# Side-chain swaps in a minibinder against a DUF4283 protein

The target was a DUF4283 domain-containing protein from Fagaceae, the beech and oak family. Its site consisted mainly of strands and loops rich in aromatic and aliphatic residues.

Target sequence: MDLSVLEDLQHLCLTKDEEEEIKISSINRSDLIVECALSLFGKLLSERQQNQRALKSTLRGAWKMGSDLRIVDVGRNIYQFKFSSEYQLEWVEKNGPWKFDSNLLLLCRWRKGLSVSNILFTHASFWVQIWGLPFENLFEDVGRDLGNGLGNYLEIDKHLWLTEQAKFLRIRVDIPLNKPLRRGGNLVNLDGGKTLNMRGYPHSASTTAIWVMM

Starting binder sequence: MIFIVIEPTDPEEGRRLALRFARDAARNIERMVREAGDDPAARRQVAEDLEAMAALLRHQIAPDGGFDPSLLATSPEELAEEARRTLASIS

Predicted structure:
Amino acid sequence: MDLSVLEDLQHLCLTKDEEEEIKISSINRSDLIVECALSLFGKLLSERQQNQRALKSTLRGAWKMGSDLRIVDVGRNIYQFKFSSEYQLEWVEKNGPWKFDSNLLLLCRWRKGLSVSNILFTHASFWVQIWGLPFENLFEDVGRDLGNGLGNYLEIDKHLWLTEQAKFLRIRVDIPLNKPLRRGGNLVNLDGGKTLNMRGYPHSASTTAIWVMM
Amino acid sequence: MIFIVIEPTDPEEGRRLALRFARDAARNIERMVREAGDDPAARRQVAEDLEAMAALLRHQIAPDGGFDPSLLATSPEELAEEARRTLASIS
Repeated sequence: MDLSVLEDLQHLCLTKDEEEEIKISSINRSDLIVECALSLFGKLLSERQQNQRALKSTLRGAWKMGSDLRIVDVGRNIYQFKFSSEYQLEWVEKNGPWKFDSNLLLLCRWRKGLSVSNILFTHASFWVQIWGLPFENLFEDVGRDLGNGLGNYLEIDKHLWLTEQAKFLRIRVDIPLNKPLRRGGNLVNLDGGKTLNMRGYPHSASTTAIWVMM
Repeated sequence: MIFIVIEPTDPEEGRRLALRFARDAARNIERMVREAGDDPAARRQVAEDLEAMAALLRHQIAPDGGFDPSLLATSPEELAEEARRTLASIS
């Protein structure tokens, strides 16, 4: 916009109507906020136009949801999924990633001020299994450290703590899409008060090789 | 050794992951044994790593308890030959 045009606009006096505040009705606004809070926004990673009827049908089938799920096309290959409960929303979130026509569906939670123009789909969340840990390392702190080495650690699956906890940890990790995933490395036990054995011995921390499978 | 697996989202991805894992394991077995040398502790660690690989593969390929060798892209004979070639090239 030309600076001279902006200066001309600043010299305009407001009319009586322009000085009045524009009031936004709060009728049903609390219902709309609840609808937004029960929404996920999804972007399908595809350059092609999608068959919206097929997309909606496929996702309703995969999510085992009918009319209790509303799906709105909000533009730019972004859809708003309006769930009937937080349980449904969390289930979809925690059981991803999801695909349609071999394309990854990226998901994002609603937040105040979110719009089609400012929404970013930069990460995808995955369940990750960690095998080969010694028994003393089968708990959340180790899972968090390893998960944060891959991306952003989100949570651990506590439902596997009965039988399968003795075999592996299962963690949820939000993985950035803009860089290659680390395929391997070495785990070094750190001095720092996590275990008494690390403090009581003068030798350096042991090294454990890591093999990341995709 | 620690193995980190990003869970597949469908059975086809699961099959590809299992086959890729099997091929990578076969290529690395000779290296793992060579690196262990005559160190008894290192030899025990190789054995534990192989057991962990087997448990992981069993869990990923057949969660209902069955193993299906047709899911492998490379036969056991091909895996053994690849291992032998790798050993010869290092000697």

The 91-residue binder laid its first strand between target strands carrying Trp131 and Trp211, with two helices alongside. The effect of each swap was inferred from a model's assessment of the predicted interface, so structures and outcomes alike were computed, not measured. All swaps were in the binder, and each candidate was compared with the parent sequence, the best design up to that point.

## Glu13Asp and Phe21Tyr

The candidate carried aspartate in place of Glu13, which formed a salt bridge with target Lys99, and tyrosine in place of Phe21, which rested on target Met213. It ranked worse and was dropped. Both interactions survived, and binder Asn28 reached target Trp211, so the contacts did not explain the decline.

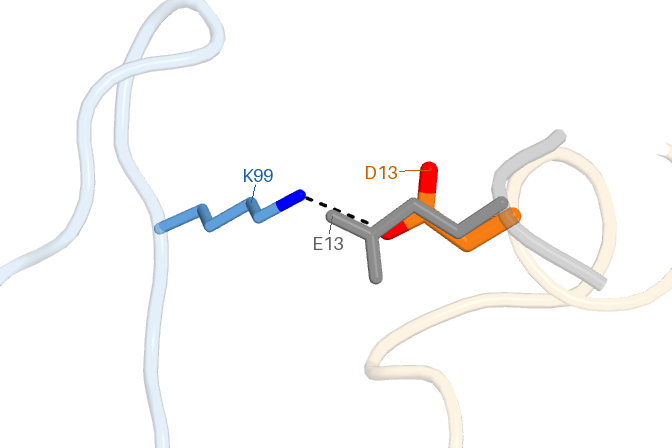
Aspartate (orange) in place of binder Glu13 (gray), with target Lys99 (blue). In every panel, a dashed line is a polar contact in that particular model; the text follows the consensus of the predictions, so the two can differ.

## Leu17Ala

Alanine in place of Leu17 shortened a first-helix side chain that lay against target Met214. Predicted affinity hardly changed, and the parent sequence stayed. Ala17 only grazed target Met213 and Met214, suggesting that the leucine's bulk was dispensable.

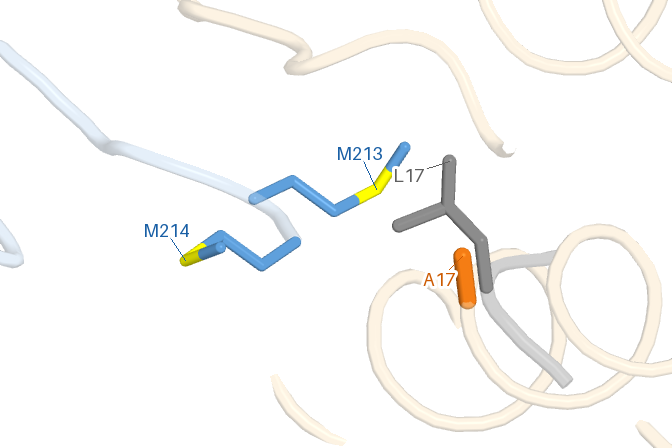
Alanine in place of Leu17, with target Met213 and Met214.

## Ile2Val and Glu7Ile

Valine went in place of Ile2, a strand residue touching target Leu133, Leu187 and Thr208. Isoleucine went in place of Glu7, which hydrogen-bonded to target Trp127 and Gln129 and formed a salt bridge with Arg170.

The pair was predicted to destabilize the complex severely and was rejected. No reliable pose emerged. Isoleucine cannot form a salt bridge and valine fills less space, so either swap could have been responsible.

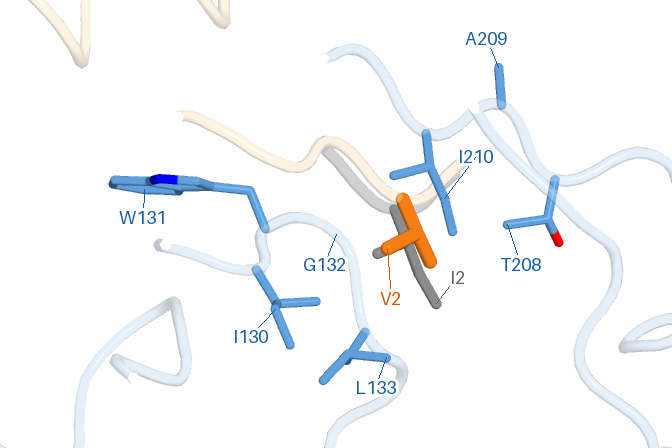
Valine in place of Ile2, with target Leu133, Thr208 and Ala209.

## Ile2Leu and Leu56Arg

Leucine in place of Ile2 altered the branching beside target Leu133, Leu187 and Thr208, while arginine in place of Leu56 changed a second-helix contact with target Trp131. The candidate underperformed in silico and was set aside.

In a shifted pose, Leu2 met target Gly132, Leu133 and Leu146 but lacked the backbone bonds to Ala209 and Trp211. Arg56 found no steady partner, and the salt bridge to target Lys99 disappeared. Disturbed strand pairing may have contributed, though neither swap was isolated here.

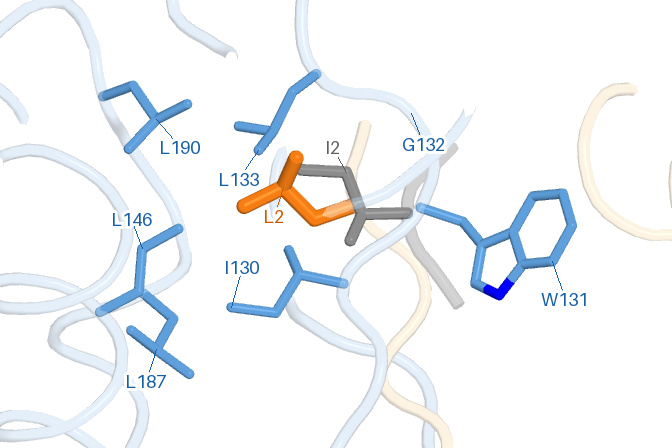
Leucine in place of Ile2, with target Gly132, Leu133, Leu146 and Leu187.

## Phe3Asp and Glu13Asp

This candidate had aspartate in place of both Phe3 and Glu13. Phe3 had touched target Trp211 and bonded through its backbone to Trp131, while Glu13 had paired with target Lys99. Predicted affinity decreased sharply, and neither swap was kept. The binder could not be placed confidently. A charge between tryptophans was plausibly costly, although the shorter acid at position 13 may also have mattered.

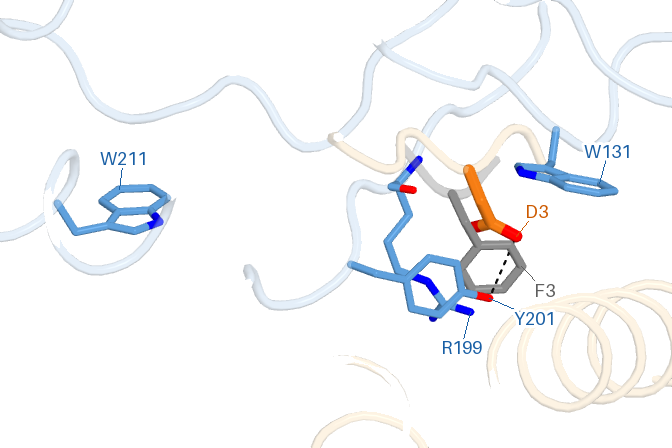
Aspartate in place of Phe3, with target Trp131 and Trp211.

## Phe3Asn and Leu56Ser

Asparagine in place of Phe3 and serine in place of Leu56 changed side chains that leaned on target Trp211 and Trp131, respectively. The candidate ranked far worse and was discarded. No dependable pose was available, but small polar residues would probably cover those broad rings poorly.

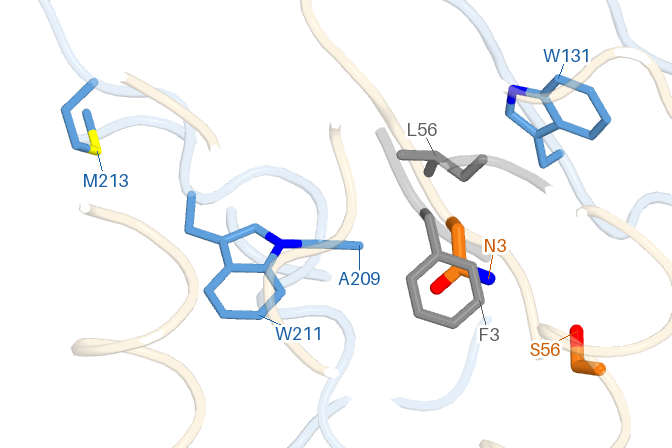
Asparagine in place of Phe3 and serine in place of Leu56, with target Trp131 and Trp211.

## Phe3Ile and Ile4Phe

Isoleucine went in place of Phe3, beside target Trp211, and phenylalanine in place of Ile4, which contacted target Ile210 and Val212. The ranking was about level, so the parent sequence remained.

Ile3 touched target Met213, and Phe4 added target Val128, Ile130 and Leu146. Both kept their backbone bonds, suggesting that the strand tolerated other hydrophobic shapes.

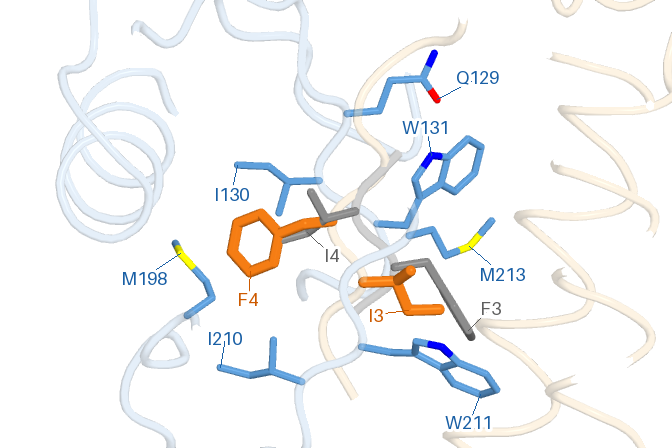
Isoleucine in place of Phe3 and phenylalanine in place of Ile4, with target Ile130, Ile210 and Met213.

## Ala55Glu

Glutamate in place of Ala55 lengthened a second-helix residue that only brushed target Trp131. The swap was expected to leave affinity much the same and was not retained. Glu55 lay against that tryptophan and formed a salt bridge with target Lys167, perhaps only repaying the cost of shedding water.

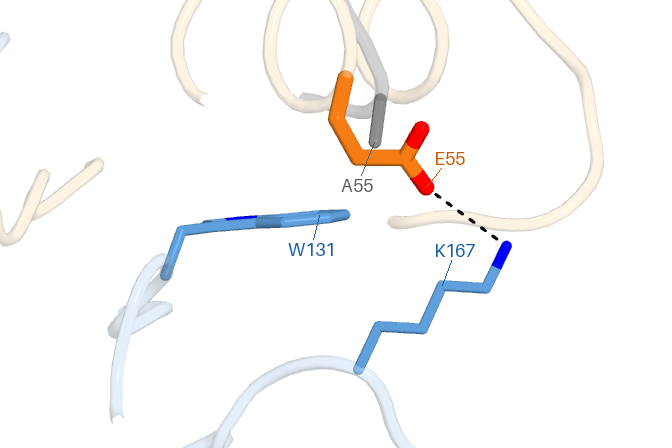
Glutamate in place of Ala55, with target Trp131 and Lys167.

## Ile6Phe and Arg20Trp

Phenylalanine stood in place of Ile6, a strand residue against target Phe126, Leu181 and Met214. Tryptophan stood in place of Arg20, which hydrogen-bonded to the backbone of target Met214. The candidate roughly matched the parent sequence in silico and was not adopted.

In a different pose, Phe6 gained neighbors including target Val128 and Ile175 and bonded to the Tyr201 backbone, while Trp20 had no lasting contact. Gains and losses may have cancelled.

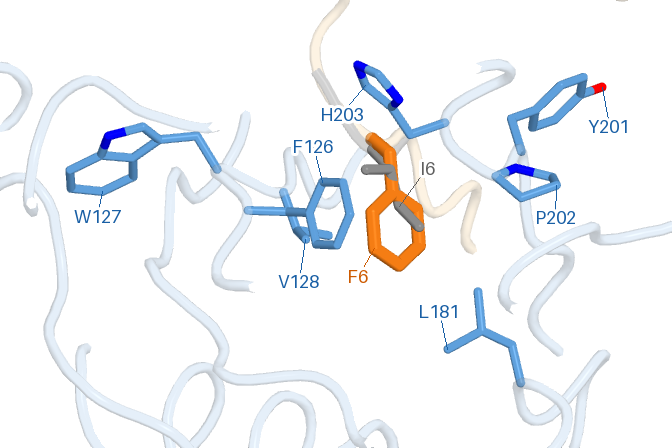
Phenylalanine in place of Ile6, with target Phe126, Leu181 and Tyr201.

## Leu17Ala and Gly65Pro

Alanine in place of Leu17, next to target Met214, came with proline in place of Gly65, a loop residue without steady target contact. Predicted affinity increased, and this became the parent sequence.

Ala17 and binder Gln60 now touched target Met213, while Pro65 stayed off the interface. Since the alanine alone had been neutral, the proline or the combination seemed responsible, possibly through a stiffer loop.

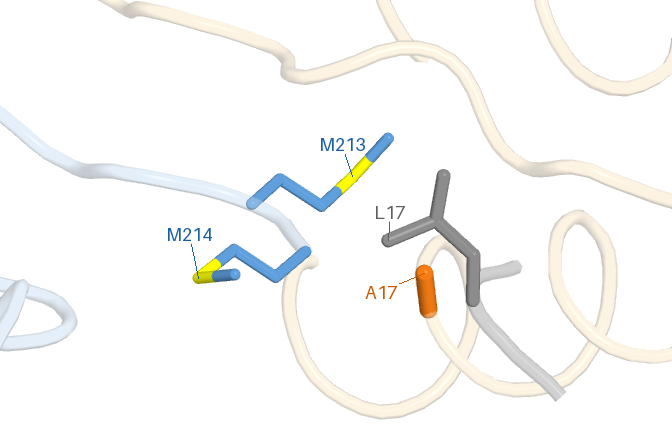
Alanine in place of Leu17, with target Met213 and Met214.

## Leu56Arg

The only swap was arginine in place of Leu56, which now contacted target Trp131 and Met213. It was predicted to stabilize the complex and was carried forward.

Arg56 stayed on target Trp131 as the pose shifted, and binder Asp10 gained a salt bridge with target Lys99. Arginine's flat, charged tip may have suited the aromatic ring. Its earlier decline alongside Leu2 therefore probably reflected that partner swap or the different parent sequence.

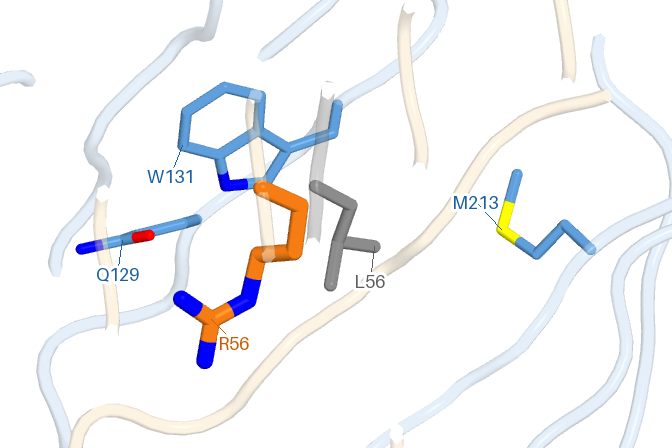
Arginine in place of Leu56, with target Gln129, Trp131 and Met213.

## Ile6Trp and Glu13Lys

Tryptophan in place of Ile6 enlarged a residue touching target Phe126 and Ile175, and lysine in place of Glu13 reversed the charge paired with target Lys99. The swaps were expected to reduce affinity greatly and were dropped. With no trustworthy pose, crowding and charge repulsion both remained possible causes.

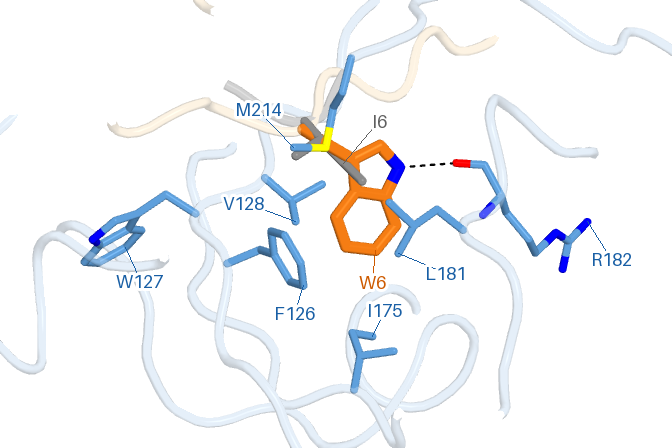
Tryptophan in place of Ile6, with target Phe126 and Ile175.

## Arg20Val and Ala52Thr

Valine went in place of Arg20, by then only skimming target Thr208, and threonine in place of Ala52, which lightly touched target Gly132. The candidate outperformed the parent sequence in silico and replaced it.

Thr52 settled against target Trp131, while Val20 made no consistent contact. Fuller coverage of the tryptophan was a plausible reason, but the swaps were not tested separately.

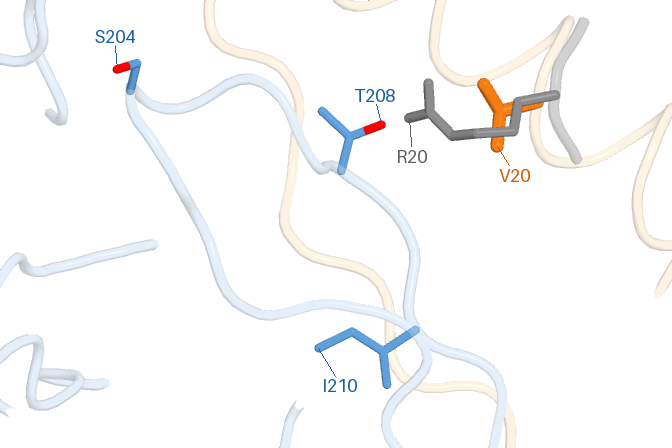
Valine in place of Arg20, with target Ser204, Thr208 and Ile210.

## Val5Tyr and His59Tyr

Tyrosine went in place of both Val5, backbone-bonded to target Gln129, and His59, which rested on target Trp131 and Phe168. Predicted affinity held about steady, and neither was kept.

Those contacts persisted, and Tyr5 added packing against target Gln129. The pose shifted, however, and binder Ile2 traded target Val212 and Met214 for Met198, perhaps offsetting any benefit.

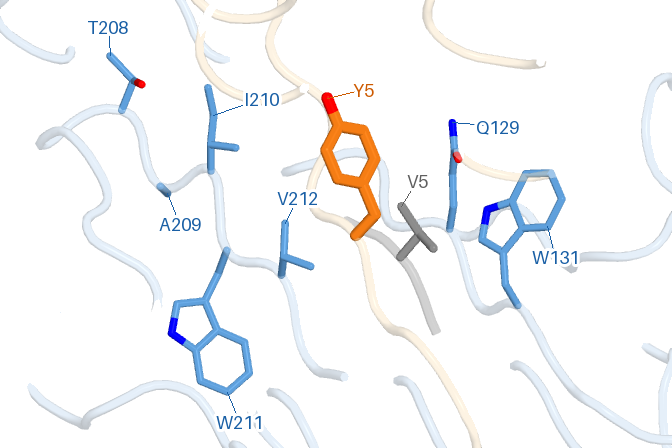
Tyrosine in place of Val5, with target Gln129 and Trp131.

## Phe3Leu and Arg56His

Leucine in place of Phe3 and histidine in place of Arg56 changed two neighbors of target Trp131, with Phe3 also touching target Trp211. The candidate ranked about the same, leaving the parent sequence unchanged. Both new side chains still met target Trp131, which may have been enough to preserve the interface.

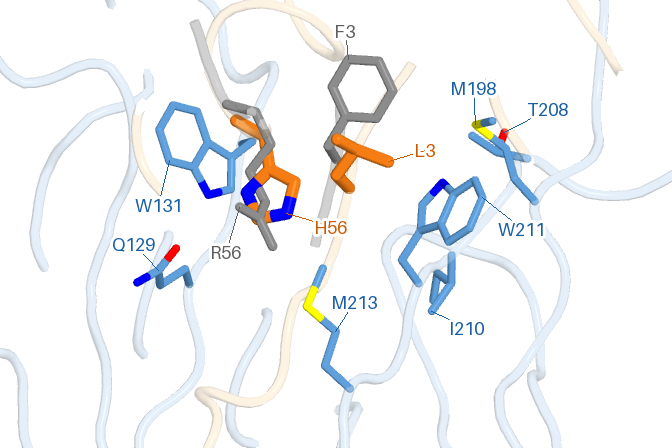
Leucine in place of Phe3 and histidine in place of Arg56, with target Trp131 and Trp211.

## The final design and the target's preferences

The best design combined alanine in place of Leu17, valine in place of Arg20, threonine in place of Ala52, arginine in place of Leu56 and proline in place of Gly65. It ranked far better than the start, with a confidently predicted interface.

Final binder sequence: MIFIVIEPTDPEEGRRAALVFARDAARNIERMVREAGDDPAARRQVAEDLETMAARLRHQIAPDPGFDPSLLATSPEELAEEARRTLASIS

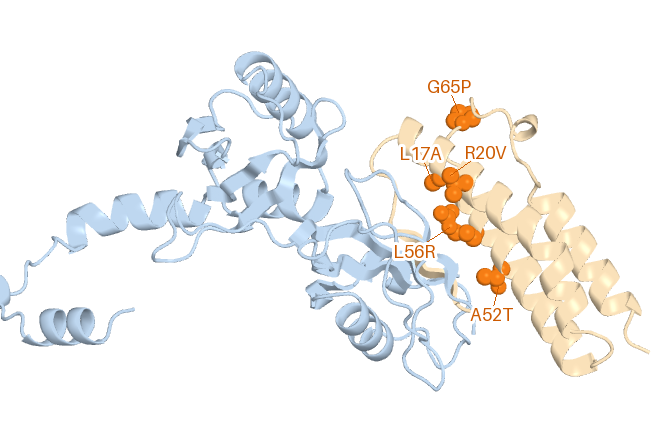
The final complex, with the target pale blue, the binder pale orange and side chains that differ from the start as orange spheres.

The predictions favored a hydrophobic binder strand at positions 2 to 6, backbone-paired with the target on both sides. Its bonds to target Gln129 and Trp131 persisted from start to finish, whereas its pairing with the target's terminal strand rearranged. Position 3 accepted phenylalanine, isoleucine or leucine, and positions 4 and 6 isoleucine or phenylalanine.

They also favored covering two target tryptophans: Trp131 with binder Thr52, Arg56 and His59, and Trp211 with binder Phe21, Asp24, Ala25, Asn28 and Met53. Binder glutamates at 7 and 13 complemented target Arg170 and Lys99, and Pro65 may have helped indirectly. Extra contacts alone did not ensure a better ranking.

The predictions argued against small polar residues at position 3, replacing Ile2 or either glutamate, and tryptophan at position 6. Each of these cautions came from paired swaps, so the individual costs remained uncertain.